User: The target is a PaaI family thioesterase: MDIANAFLEHLGTRLVAWETGFCRLELDIEPRHLNRQSSLQGGVTATLLDAACGYAGLITDADGQPVNALTLMLSISYHARAQEGLLIAEGRVTGGGRRIYFASAELRTADGRLVATAQGTFKRS

The starting design is a 77-residue minibinder: QDLDDLLSDGQKEAVMREAREVQREAREAAARSTDPEFVRRARSTLRELSAVMSEPRPDFEVILEDYDELESLLAGR

How does it sit on the target?

Reply: It lies across the target's strands and an adjoining loop. Binder L3, L7, Q11, V15 and L64 gather around target F102. From the binder's first helix, E18 pairs with target K123, while its third helix runs past target R98 and R99. All structures and outcomes here are computed predictions about the interface, not measurements.

User: Binder E18 touches target L72 and I100 and forms a salt bridge with K123. Is E18->W predicted to bind better, worse or the same?

Reply: Worse. Tryptophan touches target L70, L72 and K123, but the salt bridge goes, as does binder Y67's hydrogen bond to that lysine. The ring probably cannot replace those polar partners. The start remains the incumbent, our best design so far.

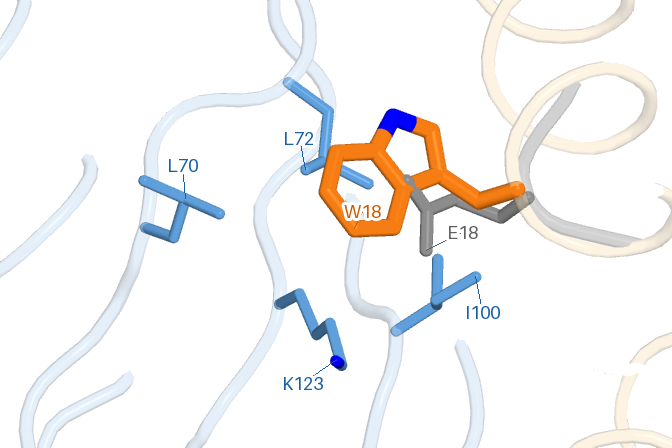
E18->W, with the old side chain gray, the new one orange, and target L70, L72, I100 and K123 blue. These views use one predicted model apiece and draw its polar contacts as dashes; a bond that most other predictions lack is treated as absent in the text.

User: Binder S8 hydrogen-bonds to target Q119, and binder Y67 contacts target R99, I100 and K123. With S8->A + Y67->S, does the predicted hold change?

Reply: Yes, it weakens greatly, and the binder cannot be placed reliably. Either the lost serine hydroxyl or the lost tyrosine ring could be responsible.

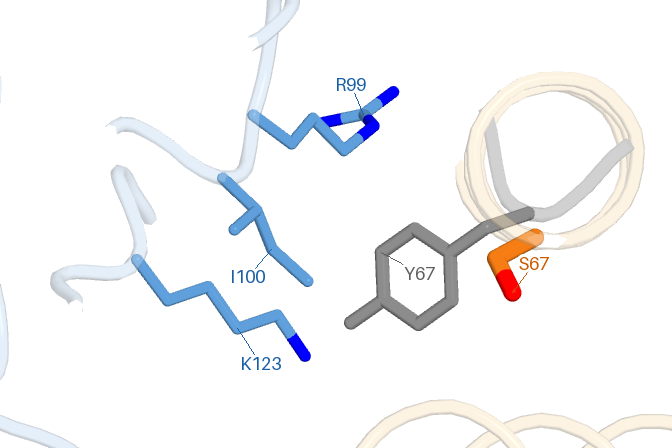
Y67->S beside target R99, I100 and K123.

User: Binder A14 rests on target T121, and binder L64 on target G96, I100 and F102. Does A14->G + L64->M sacrifice predicted strength?

Reply: Yes, severely, leaving no dependable binding arrangement. Glycine may loosen the helix, or methionine may fit less snugly; this variant cannot separate them.

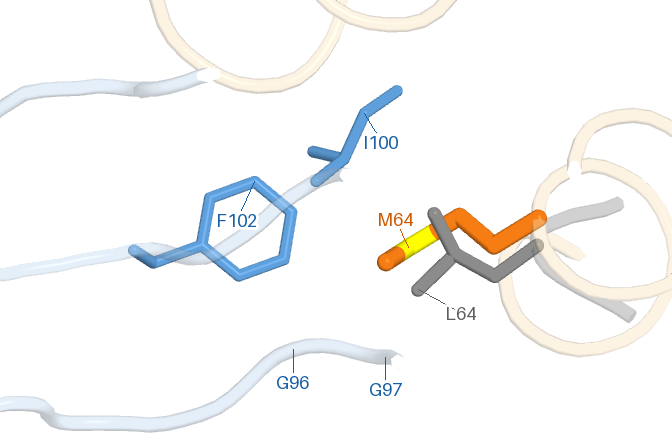
L64->M beside target G96, I100 and F102.

User: Binder E18 pairs with target K123, and binder L64 lies against the strands. How does E18->Q + L64->F compare with the incumbent?

Reply: Far worse, by prediction. Glutamine still touches target L72 and I100 but loses the salt bridge. Phenylalanine additionally reaches target G97, while binder L3 leaves target F102, so the larger ring may shift the binder.

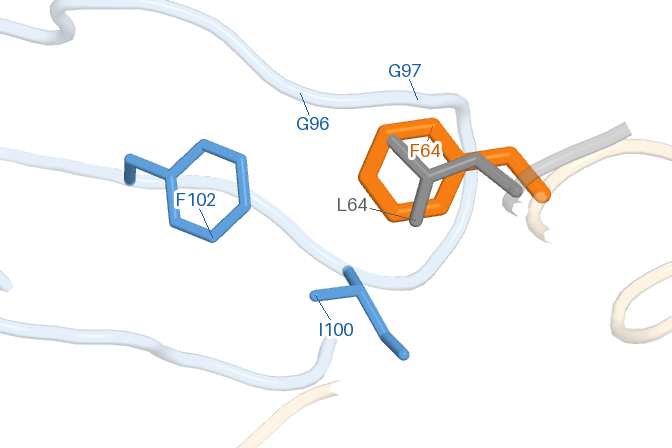
L64->F beside target G96, G97, I100 and F102.

User: Binder Y67 leans on target R99 and I100, and binder D68 hydrogen-bonds to the backbone of target R98 and R99. Does Y67->E + D68->S alter the hold?

Reply: Yes, the modelled hold is far weaker, with no trustworthy placement. Losing the ring, the backbone bonds or both may unseat the third helix.

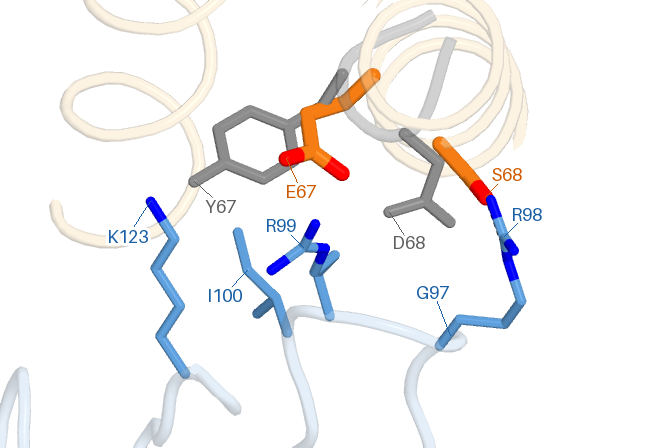
Y67->E + D68->S beside target R98, R99, I100 and K123.

User: Does E18->Q alone, removing the charge that pairs with target K123, cost binding strength?

Reply: No, predicted strength is about preserved, and the incumbent stays. Glutamine keeps touching target L72 and I100 and hydrogen-bonds to K123, so a neutral polar partner seems sufficient. That points to L64->F as the likely problem in the earlier pair.

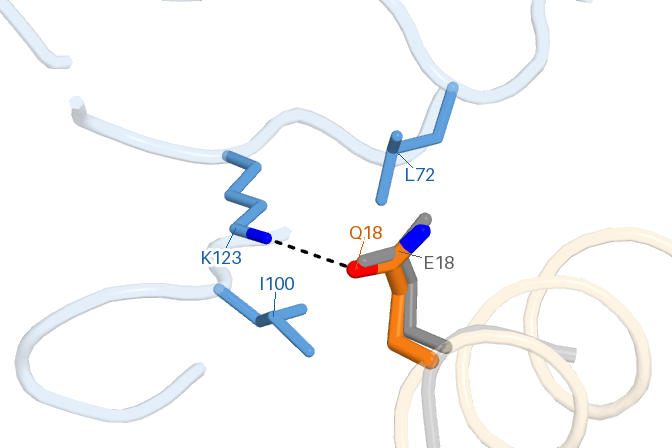
E18->Q beside target L72, I100 and K123.

User: Binder Q11 touches target M73 and F102 and hydrogen-bonds to the G120 backbone. Is Q11->L better, worse or the same?

Reply: Far worse in the prediction, with no reliable docking. Leucine cannot hydrogen-bond through its side chain, which suggests that this link to the strand helps anchor the binder.

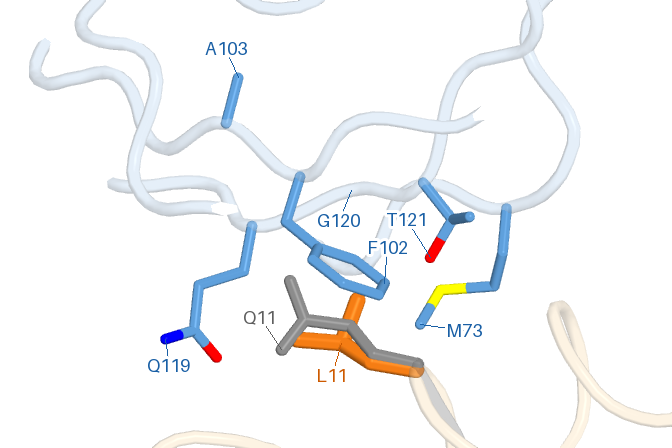
Q11->L beside target M73, F102 and G120.

User: Binder Y67 lies against target R99 and I100 and hydrogen-bonds to K123. If we swap in Y67->W, does the binder hold differently?

Reply: Yes, it loses much of its predicted hold, and its position becomes uncertain. Being aromatic is apparently not enough; tryptophan may be too bulky here.

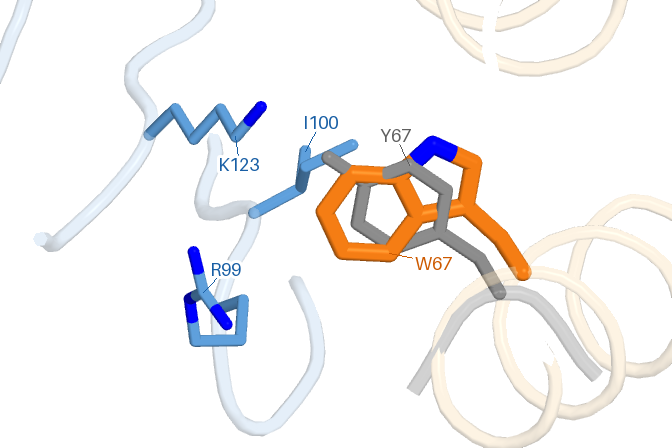
Y67->W beside target R99, I100 and K123.

User: Binder E71 forms salt bridges with target R99 and K123. Does E71->K sacrifice strength?

Reply: No, computed strength is about the same, so the incumbent stays. Lysine still touches target R99, though it sits near the like charge of K123. Binder S72 gains a hydrogen bond to target R98, which may compensate, or the original bridges may matter little.

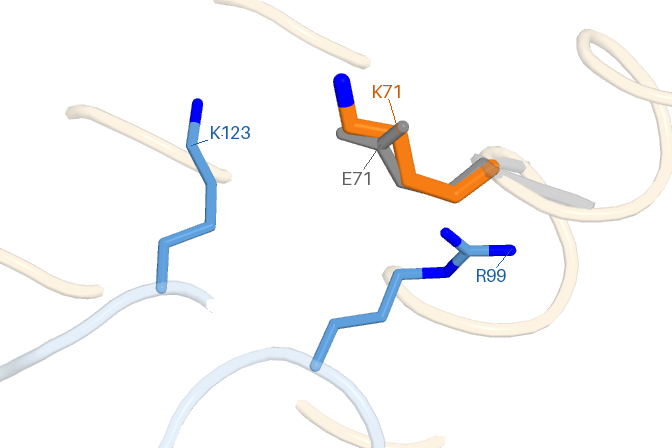
E71->K beside target R99 and K123.

User: Binder loop residues D4 and L6 make no consistent target contact. How does D4->N + L6->M compare?

Reply: Predicted binding is better, and this variant becomes the incumbent. Binder N4 still has no lasting contact, M6 just grazes target T94, and binder A14 now meets target M73. These small changes do not clearly explain the gain, and neither edit can take sole credit.

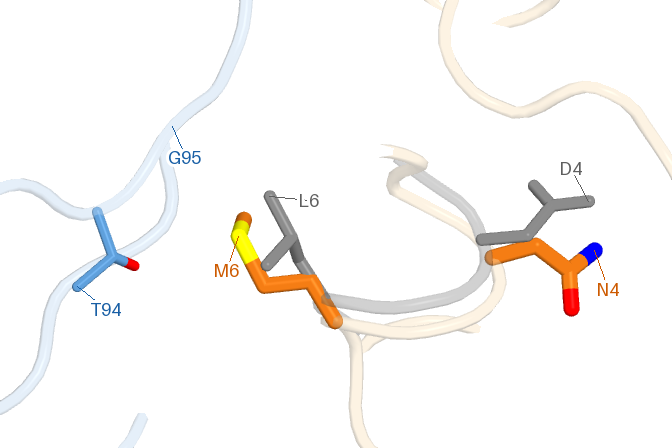
D4->N + L6->M with target T94 and G95.

User: Binder A14 now touches target M73 and T121, and binder E18 still pairs with target K123. Does adding A14->V + E18->Q change the hold?

Reply: Not really; the predicted hold is similar, and neither edit is kept. Valine also reaches target L72 and glutamine hydrogen-bonds to K123. Target F102 gains binder M6 but loses binder Q11, so the shifts may cancel.

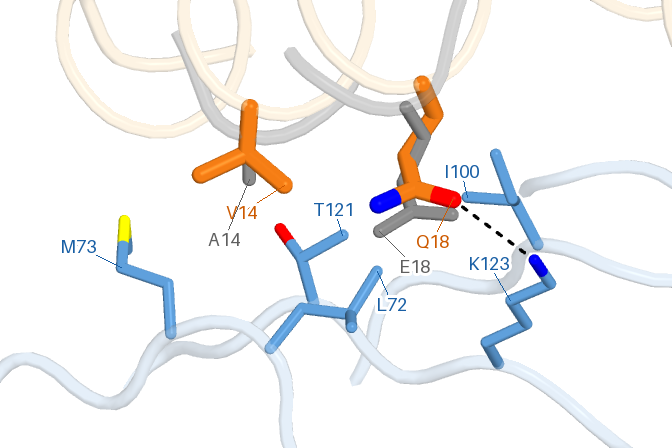
A14->V + E18->Q beside target L72, M73, T121 and K123.

User: Binder A14 sits against target M73 and T121, and binder L64 against target G96, I100 and F102. Does A14->S + L64->W give up strength?

Reply: Yes, predicted strength falls sharply, and no convincing complex emerges. Crowding by tryptophan would fit the phenylalanine result, though serine may contribute.

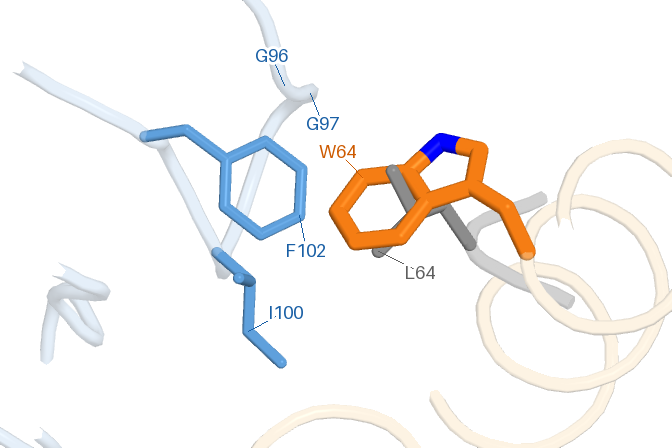
L64->W beside target G96, I100 and F102.

User: Binder E18 and Y67 both touch target I100, and also meet target K123 and R99 respectively. Where does E18->V + Y67->R rank against the incumbent?

Reply: Far worse for predicted binding, with the placement unresolved. Valine offers the target's lysine no polar partner, and arginine brings positive charge to a positive patch; either could hurt.

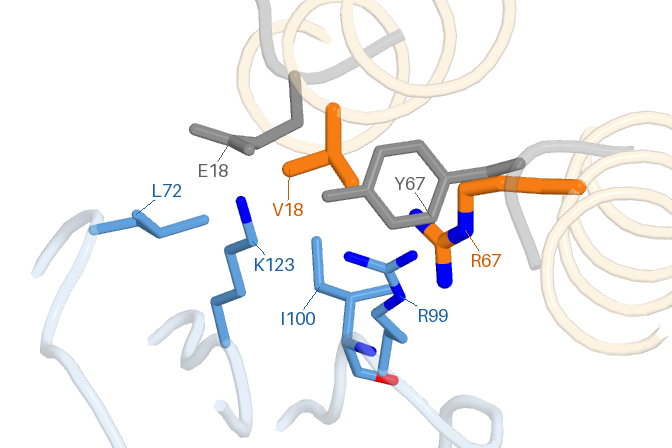
E18->V + Y67->R beside target L72, R99, I100 and K123.

User: Binder S72, on the third helix, only brushes target R98. Does S72->D make a difference to the hold?

Reply: Yes, it is predicted to hold better and becomes the incumbent. Aspartate forms salt bridges with target R98 and R99, and binder D68 gains one with target R99, although binder E71 loses its bridge to target K123. Matching the arginine loop with negative charge probably explains the gain.

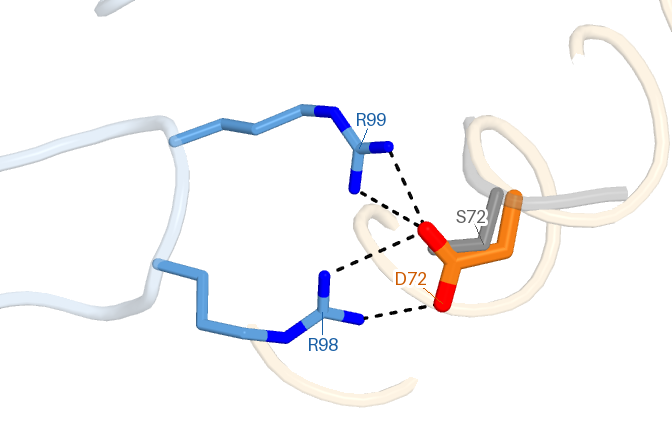
S72->D beside target R98 and R99.

User: Binder D72 now bridges target R98 and R99. Does D72->Q sacrifice strength?

Reply: Yes, expected strength drops, so aspartate stays. Glutamine finds no stable contact, and binder D68 loses its salt bridge. Binder E71 regains bridges to target R99 and K123, apparently without making up the loss.

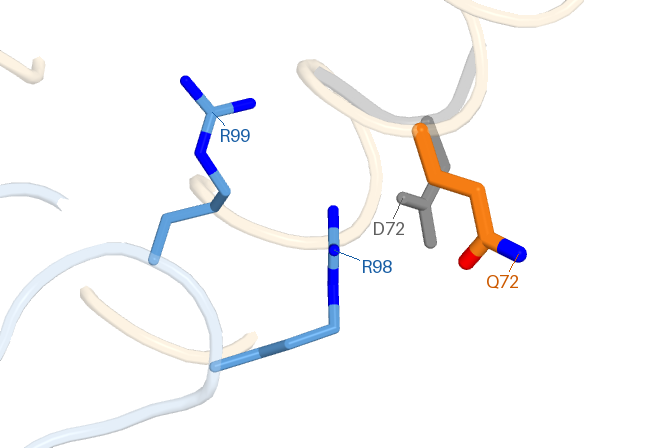
D72->Q beside target R98 and R99.

User: Binder E18 pairs with target K123, and binder D68 grips target R98 and R99. Is E18->W + D68->S better, worse or the same?

Reply: Far worse, as modelled. Tryptophan touches target L70 and L72 but not K123, while serine touches R98 without the backbone bonds or salt bridge. E18->W alone hurt less, on the starting design, which suggests that losing binder D68 adds to the damage.

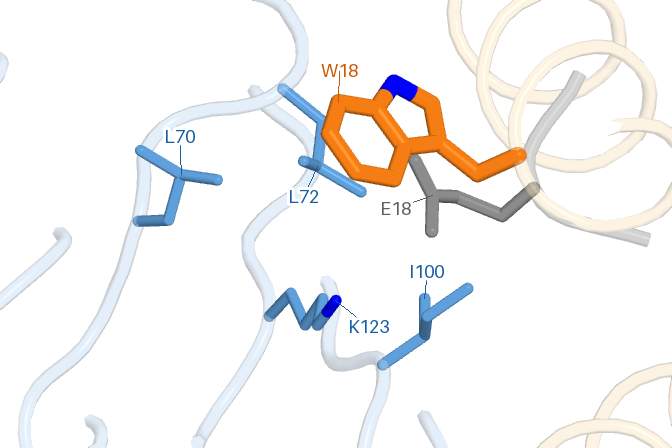
E18->W beside target L70, L72, I100 and K123.

User: Which design is best overall?

Reply: The one carrying D4->N + L6->M + S72->D. It has a confidently modelled interface and is predicted to bind far better than the start.

Its sequence is: QDLNDMLSDGQKEAVMREAREVQREAREAAARSTDPEFVRRARSTLRELSAVMSEPRPDFEVILEDYDELEDLLAGR

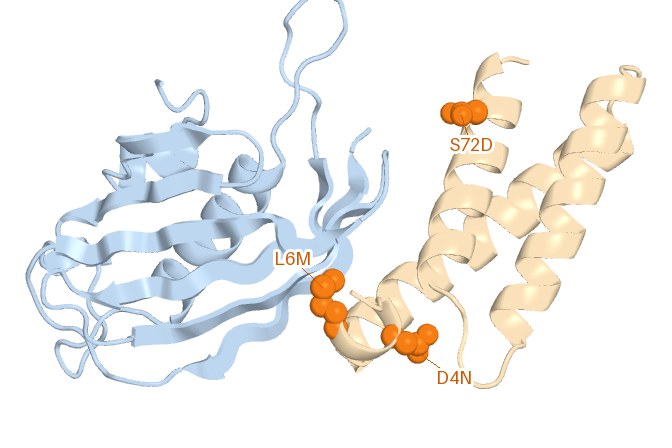
The final complex, with the target pale blue, the binder pale orange and side chains that differ from the start as orange spheres.

User: What does this target want from a binder?

Reply: The predictions favor hydrophobic cover over target F102 and I100, supplied by binder L3, L7, V15, L64 and Y67. Keep leucine at 64 and tyrosine at 67: every variant replacing either fares far worse, including those with larger rings, although only Y67->W is tested alone.

They also favor well-placed polar groups on the binder: glutamine at 11 for the target's G120 backbone, glutamate or glutamine at 18 for target K123, and aspartates at 68 and 72 for target R98 and R99. Binder N4 and M6 help as a pair, for unclear reasons. Binder position 71 tolerates lysine, and 14 tolerates valine alongside Q18. Avoid hydrophobic replacements at 11 and 18, extra bulk against the strands, and removing the aspartates that face the arginine loop.